The target was the SNF2-related helicase from the Pseudomonas syringae group, or possibly one domain of it.

Target sequence: MPADDMGLDKTRQAVIAAGIRAQGKPVLVIVLNSLIINWQREILMVFPQAQIAMQTVDANAGWIIVNYERLGDFVMHANRFAVMVIDKAH

Starting antibody Fv, numbered sequentially along each chain: VH: EVQLQQSGGELAKPGASVKMSCKSSGYSFANNPMHWAKQAAGAGLEWIGYILPEIGYTAYNAAFKGKATLAADKSSSTAYMAAAALTSEDSAVYYCARTENDKVEYWGQGTTLTVSS VL: DVLMTQAPLTLPVSLGDQASISCRSSQALKGFDGYDYLEWYLQKPGQSPALLIYKASNRFSGVPDRFSGSGSGTDFTLKISRVEAEDLGVYYCFQTKSDPATFGGGTKLEIK

Modelled complex:
């Protein structure tokens, strides 16, 4: 039985890559609403000490996970984020 | 250093369409929003909308929905604004302006659109 | 939409006067990082707008220190301590906190 779910492997790899590229600066993750909890879980598996904000603004968060409906709140200031990760079709 | 070079002035007839461009030199085109603004003769600045080229996200002033369409081409670092069903009320100078470091600091020279009968 | 209201619409001054321009927003402009996302621009005749102040109170590079921005929340002020001829033109406030971004109606600074 294959243990590699393409979506799971891609999510974990994206978290690792984004965490490395961010160098301690905020990461913005843009996902379908149904994927927010999965992304939170994957981030904490790689970075157990991560400060994560979900669907909201938190100046102390290193990771901000939003769905597409909230994207407008962040887009004008996109250059503030070290990395933007977009997951359209998990 | 970022510079914004807008396309040349346009003369159009009522009912026509126009597409104007804003080429960004320098760096960081894709991850910085590009704003568009209108200024009719003797009037104030009116915000049209913006595009974030990295993901193609657009937001519009409600007054310009259906009138203006924003697009971007990352490979050429160029933003576009199209306007359809032109009337004399669309005659104005149109500016592109680019955000950097949370401020809108770079402005194009403007493109003058004249819609004549 | 955030309504931006400037006062006065026209501000006649003598050179050397202090000038004060008000901008009020219908919603708070405090962003996710705690800063007020309010900018001030000067547009001189025949020119593109030029940034003066960002985040309510920060002077942009090269802007003379006679320009100062203040205020927070919904009430913002631009002050010019001693008006010079090069300061004449139309001043706009602009918010980028909320979509759609919006300009104030402008304040024309002119000689009495």
């Amino acid at each position: 039985m294959p243990a590699d779910d393409m979506g799971l492997d891609k999510t974990r790899q994206a978290v690792i890559a984004a965490g490395i590229r961010a160098q301690g600066k905020p990461v913005l993750v843009i996902v379908l609403n149904s994927l927010i909890i999965n992304w939170q879980r994957e981030i904490l598996m790689v970075f157990p000490q991560a400060q994560i904000a979900m669907q909201t603004v938190d100046a102390n968060a290193g990771w901000i996970i939003v769905n597409y409906e909230r994207l407008g709140d962040f887009v004008m200031h996109a250059n503030r984020f070290a990395v933007m990760v977009i997951d359209k079709a998990h | 250093e970022v510079q914004l070079q807008q396309s040349g002035g346009e003369l159009a007839k009522p009912g026509a369409s126009v597409k104007m461009s804003c080429k960004s030199s320098g760096y960081s085109f894709a991850n910085n929003p590009m704003h568009w603004a209108k200024q009719a003769a003797g009037a104030g600045l009116e915000w049209i909308g913006y595009i974030l080229p990295e993901i193609g996200y657009t937001a519009y002033n409600a007054a310009f929905k259906g009138k203006a369409t924003l697009a971007a081409d990352k490979s050429s670092s160029t933003a576009y604004m199209a306007a359809a069903a032109l009337t004399s009320e669309d005659s104005a100078v149109y500016y592109c302006a680019r955000t950097e470091n949370d401020k809108v600091e770079y402005w194009g020279q403007g493109t003058t659109l004249t819609v004549s009968s | 939409d955030v309504l931006m209201t400037q006062a006065p619409l026209t501000l006649p001054v003598s050179l050397g006067d202090q000038a004060s321009i008000s901008c009020r927003s219908s919603q708070a402009l405090k962003g996710f990082d705690g800063y007020d996302y309010l900018e001030w621009y000067l547009q001189k005749p025949g020119q593109s707008p030029a940034l003066l102040i960002y985040k309510a109170s920060n002077r942009f590079s090269g802007v003379p220190d006679r320009f100062s921005g203040s205020g927070s929340g919904t009430d913002f002020t631009l002050k010019i301590s001693r008006v010079e001829a090069e300061d004449l033109g139309v001043y706009y406030c602009f918010q980028t906190k909320s979509d759609p971004a919006t300009f104030g109606g402008g304040t024309k600074l002119e000689i009495k």

Every structure and effect described here was predicted by computation, not measured.

The first mutant had proline in place of heavy Asn32, serine in place of heavy Leu52 and valine in place of light Thr96, which together likely disfavored complex formation strongly. Heavy Leu52 had rested against target Val75, Ala78 and Met84, light Thr96 had met target Met76, and heavy Asn32 had grazed target Asn79. The mutant could not be placed reliably on the target, and no single mutation could be blamed.

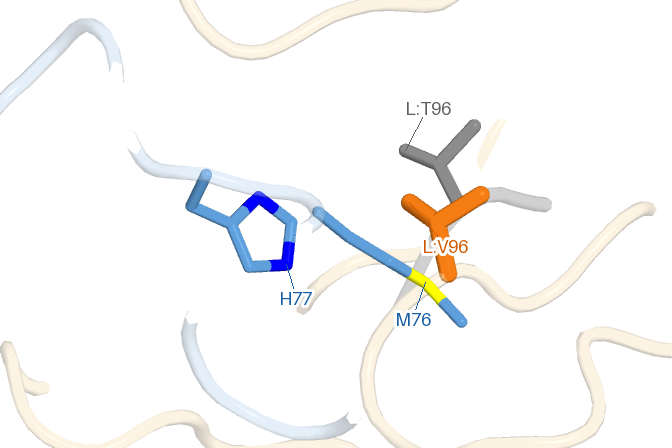
Valine in place of light Thr96 near target Met76 and His77, with the old side chain gray, the new one orange and the target blue. Throughout, dashed lines are the polar contacts of just the one model drawn; the text counts only contacts that most of the models share.

Probably, aspartate in place of heavy Thr99, isoleucine in place of light Phe32 and serine in place of light Thr96 left the antibody binding much less tightly than the starting design. The ring of light Phe32 had touched target Val57, His77, Arg80 and Phe81, while both threonines lay by target Met76. Losing the ring or putting a charge beside methionine may have hurt, but no dependable arrangement emerged.

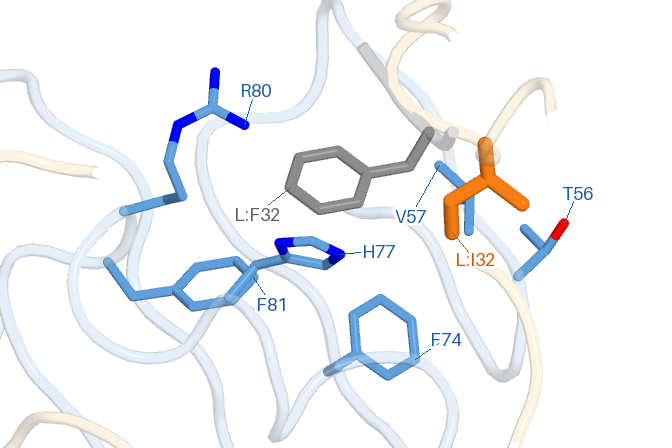
Isoleucine in place of light Phe32, overlaid on the earlier pose near target Val57, His77, Arg80 and Phe81.

Modeling suggested that, with tyrosine in place of light Asp33, the antibody lost affinity. The aspartate had formed a salt bridge with target Arg80, which neutral tyrosine could not replace, and the new contacts were uncertain. The starting design remained the best so far.

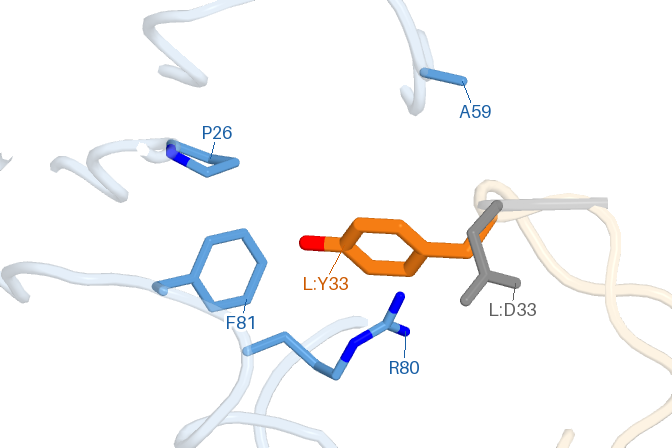
Tyrosine in place of light Asp33, overlaid on the earlier pose near target Ala59, Arg80 and Phe81.

Next came glutamate in place of heavy Asp102, isoleucine in place of light Thr96 and leucine in place of light Ala101, and the result was predicted to be a much tighter binder. The longer glutamate kept the hydrogen bond to target His77 and the salt bridge to target Arg80. Isoleucine still met target Met76, plausibly suiting that hydrophobic side chain better than threonine had. Leucine made no lasting contact where alanine had brushed the same methionine, and light Phe32 lost touch with target Phe81. None could be credited alone, and all three mutations were carried forward.

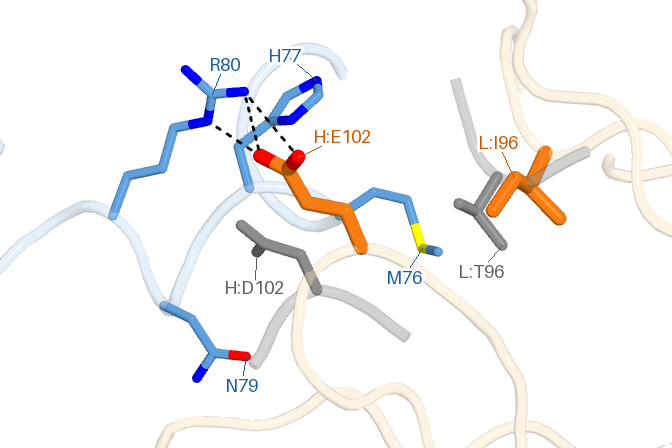
Glutamate in place of heavy Asp102 and isoleucine in place of light Thr96, with target Met76, His77, Asn79 and Arg80.

With histidine in place of heavy Tyr57, the complex was expected to form less readily than with the new best design. Tyrosine had covered target Leu71, Gly72 and Val75, whereas histidine reached only Leu71, and heavy Leu52 also lost target Ala78. The smaller, more polar ring seemed a poorer cover for this nonpolar helix face.

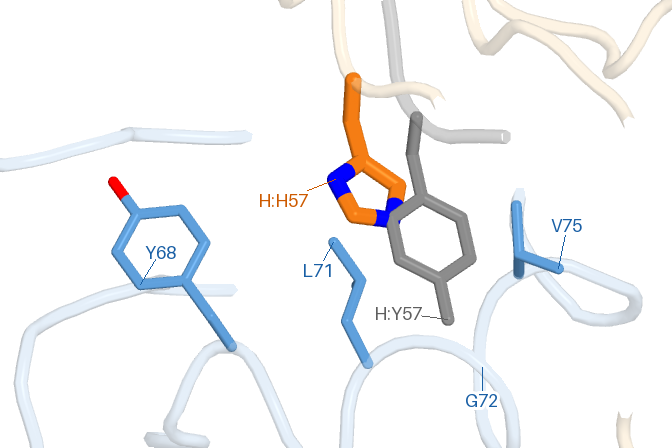
Histidine in place of heavy Tyr57, with target Leu71, Gly72 and Val75.

Glutamate in place of heavy Thr99 likely disfavored complex formation greatly. Threonine had lain against target Met76, and the mutant had no trustworthy placement. Burying a carboxylate without a polar partner is costly, which may explain the loss.

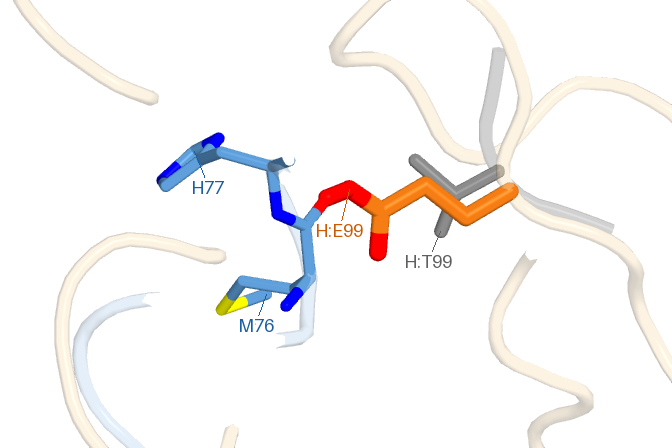
Glutamate in place of heavy Thr99, with target Met76 and His77.

Tyrosine in place of light Asp33 was tried again, and it probably left the antibody binding more tightly than the best design so far. The salt bridge to target Arg80 gave way to packing against target Val57, His77 and Arg80. Heavy Asn32 also gained contact with target Asn79, and heavy Glu54 with target Met84. The same mutation had hurt the starting design, so its value depended on the background; perhaps heavy Glu102 now satisfied the arginine well enough to make a second acid dispensable. The tyrosine was carried forward.

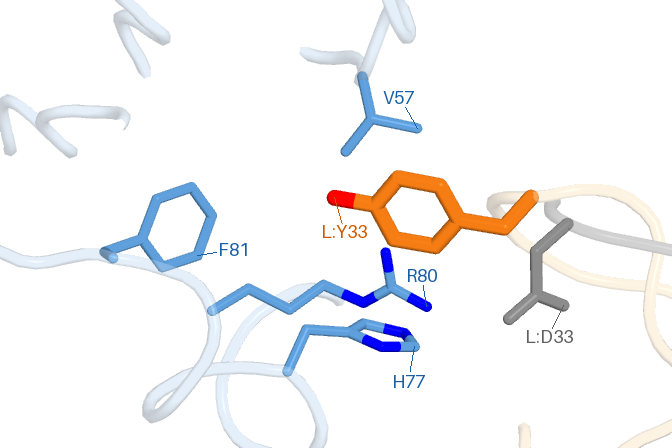
Tyrosine in place of light Asp33, with target Val57, His77, Arg80 and Phe81.

Modeling suggested that affinity fell with phenylalanine in place of heavy Leu52, lysine in place of heavy Glu54 and aspartate in place of heavy Gly56. Phenylalanine kept the leucine's partners, but lysine lost target Met84, and heavy position 56 made no lasting contact in either form. Heavy Asn31 and Asn32 lost contacts with target Asn79, including a backbone hydrogen bond. New contacts from heavy Ile55 to target Leu71 and heavy Asn101 to target Asn79 apparently did not compensate.

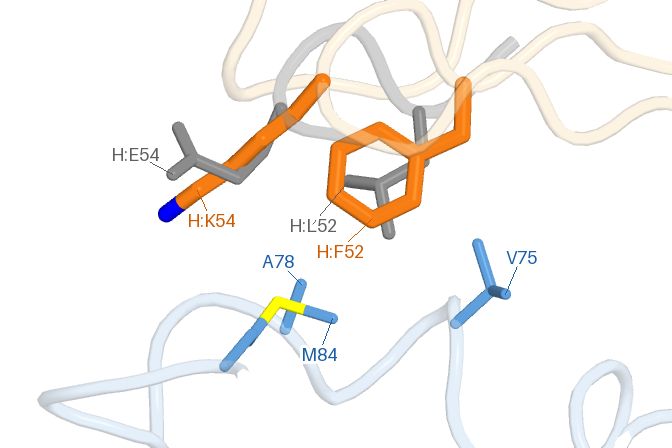
Phenylalanine in place of heavy Leu52 and lysine in place of heavy Glu54, with target Val75, Ala78 and Met84.

Threonine in place of heavy Leu52 was evaluated next, and the mutant was predicted to be a far looser binder than the best design so far. It could not be positioned with confidence. Threonine was presumably too short and polar to span target Val75, Ala78 and Met84 as leucine had.

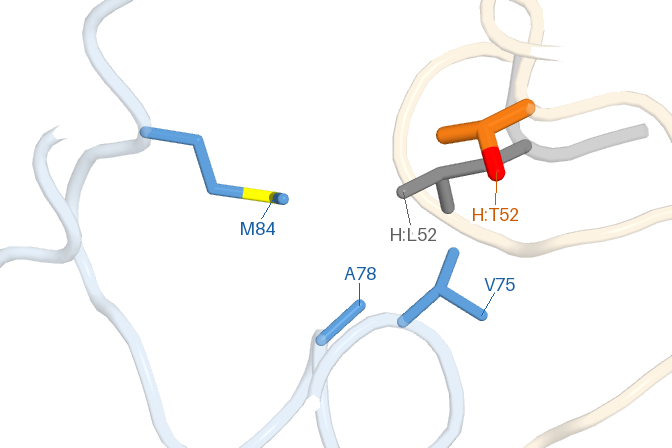
Threonine in place of heavy Leu52, with target Val75, Ala78 and Met84.

With leucine in place of heavy Thr99, the modeled complex formed less readily. Leucine touched target Met76, as threonine had. However, heavy Asn31 and Asn32 stopped packing against target Asn79, and the backbone hydrogen bonding there was rearranged. The extra bulk may have disturbed the neighboring loops.

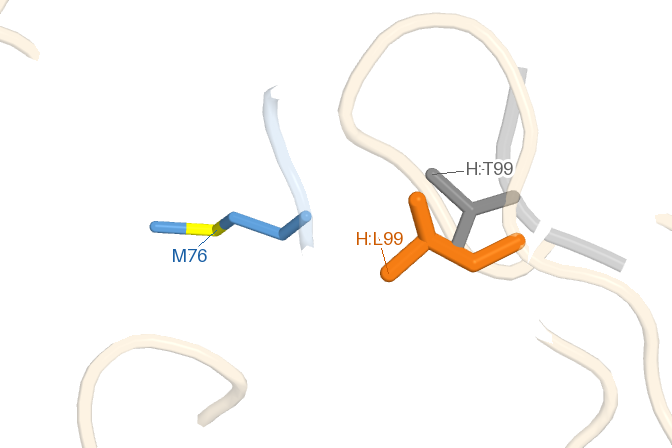
Leucine in place of heavy Thr99, with target Met76.

Serine in place of heavy Asn32 likely left complex formation about unchanged. Serine kept the hydrogen bond to target Asn79 but not the packing, while heavy Asn31 and Asn101 altered their bonds to that residue. A small polar side chain seemed sufficient, but the mutation was not kept.

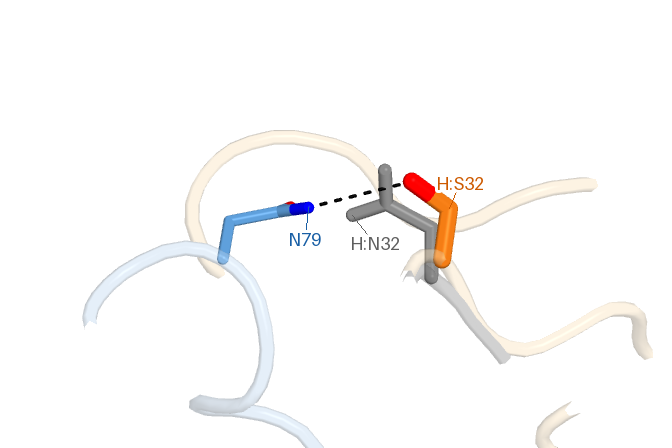
Serine in place of heavy Asn32, with target Asn79.

Probably, leucine in place of light Ile96 left the antibody binding about as tightly. Both isomers lay against target Met76, suggesting that either hydrophobic shape fitted. Heavy Glu54 lost target Met84 at no evident cost, and isoleucine stayed.

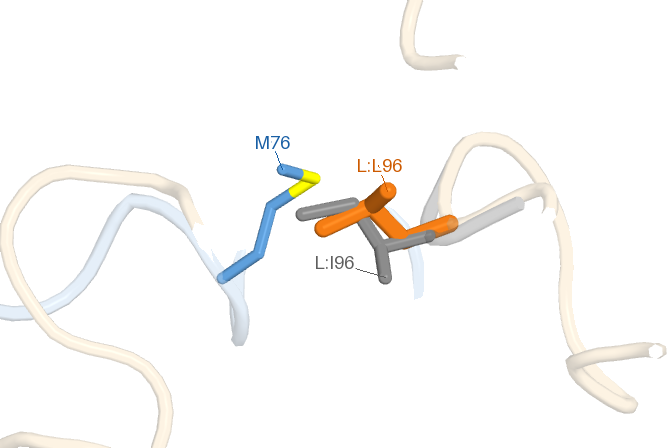
Leucine in place of light Ile96, with target Met76.

Modeling suggested that, with phenylalanine in place of heavy Leu52 as the only mutation, the antibody lost much of its affinity. The ring kept target Val75 and Ala78 but missed Met84, and heavy Asn31 and Asn32 again lost contacts with target Asn79. Contacts gained elsewhere with target Ala59, Phe81 and Val85 suggested that the bulky ring had shifted the fit.

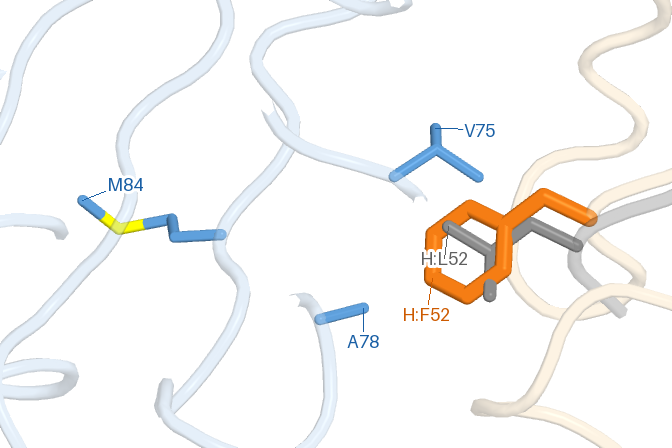
Phenylalanine in place of heavy Leu52, with target Val75, Ala78 and Met84.

Another mutant combined serine in place of heavy Asn101, arginine in place of light Tyr33 and asparagine in place of light Asp99, and it was predicted to bind far more loosely than the best design so far. Serine lost the hydrogen bond to target Asn79. Arginine traded the tyrosine's contacts for target Ala59 and brought a positive charge close to target Arg80, while light position 99 still only grazed target Gly72. Repulsion and the missing bond were both plausible causes.

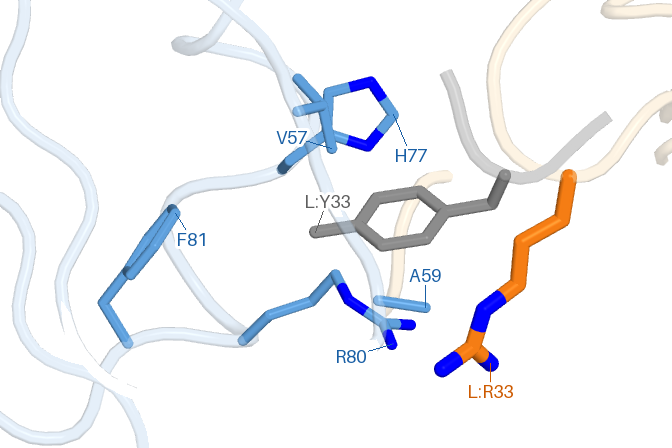
Arginine in place of light Tyr33, with target Val57, Ala59, His77 and Arg80.

With glutamate in place of heavy Leu52, the complex was expected to form much less readily. No reliable binding arrangement was found. The nonpolar patch that leucine had covered, target Val75, Ala78 and Met84, presumably offered nothing to stabilize a charge.

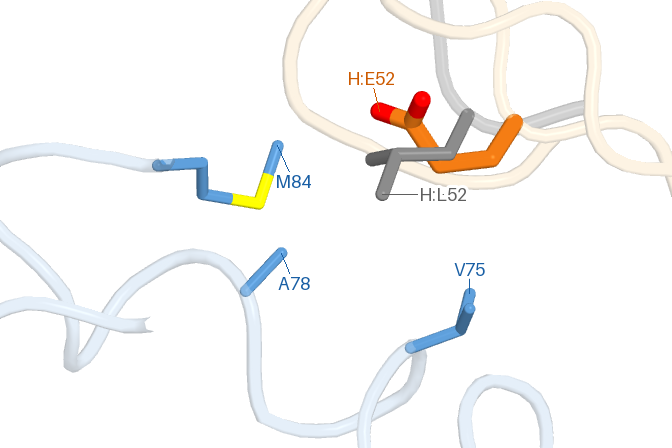
Glutamate in place of heavy Leu52, with target Val75, Ala78 and Met84.

Methionine in place of heavy Glu54 likely had little effect on complex formation. Both side chains touched target Met84, so the charge appeared unimportant there. Heavy Asn32 lost its packing with target Asn79, and the mutation was not kept.

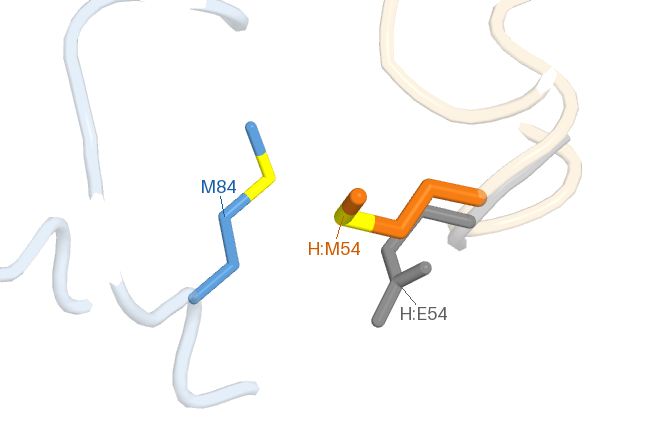
Methionine in place of heavy Glu54, with target Met84.

Probably, phenylalanine in place of heavy Pro33, leucine in place of heavy Tyr57 and isoleucine in place of light Leu101 left the antibody binding much less tightly. Phenylalanine kept target Val75 but exchanged Met76 for Ala78. Leucine, like histidine earlier, reached only target Leu71, and light position 101 still made no lasting contact. Heavy Asn31 and Asn32 lost contacts with target Asn79, and gains such as a hydrogen bond from light Ser98 to target Asp73 evidently fell short.

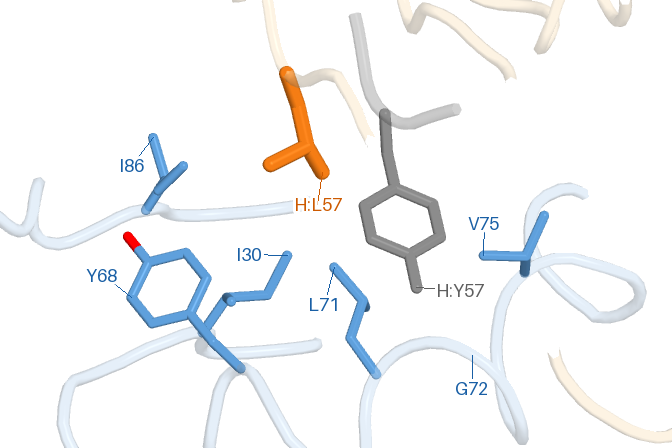
Leucine in place of heavy Tyr57, with target Leu71, Gly72, Val75 and Ile86.

The best design overall carried glutamate in place of heavy Asp102, tyrosine in place of light Asp33, isoleucine in place of light Thr96 and leucine in place of light Ala101. It was predicted to bind much more tightly than the starting design, with moderate confidence in the modeled interface.

Final sequence: VH: EVQLQQSGGELAKPGASVKMSCKSSGYSFANNPMHWAKQAAGAGLEWIGYILPEIGYTAYNAAFKGKATLAADKSSSTAYMAAAALTSEDSAVYYCARTENEKVEYWGQGTTLTVSS VL: DVLMTQAPLTLPVSLGDQASISCRSSQALKGFYGYDYLEWYLQKPGQSPALLIYKASNRFSGVPDRFSGSGSGTDFTLKISRVEAEDLGVYYCFQIKSDPLTFGGGTKLEIK

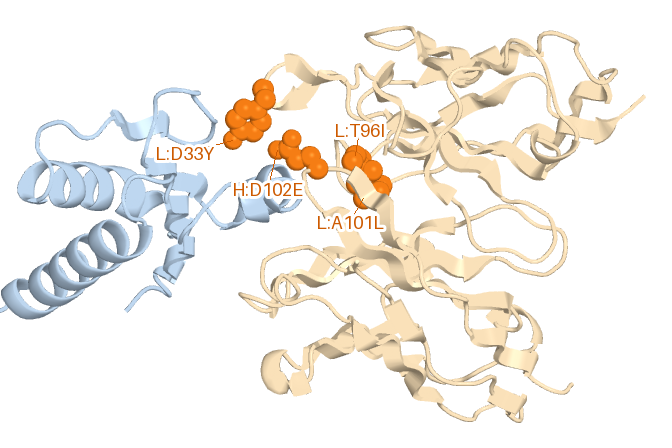
The whole final complex, with the target pale blue, the antibody pale orange and the side chains that differ from the start as orange spheres.

The predictions favored a binder that covered the target's nonpolar surface with closely fitting side chains. Over target Val75, Ala78 and Met84, heavy position 52 did best with leucine rather than a small polar, acidic or aromatic residue. Heavy position 57 favored tyrosine across target Leu71, Gly72 and Val75. Target Met76 suited isoleucine or leucine at light position 96, together with threonine at heavy position 99, where acid or extra bulk fared poorly.

On the polar side, the predictions favored hydrogen bonds to target Asn79 from heavy Asn31, Asn101 and an asparagine or serine at heavy position 32. Target His77 and Arg80 were best met by heavy Glu102 alongside the rings of light Phe32 and Tyr33, although that tyrosine helped only once the other three mutations were present. The predictions argued against placing charges on the hydrophobic patches, adding positive charge near target Arg80, or introducing bulk that disturbed the contacts around target Asn79.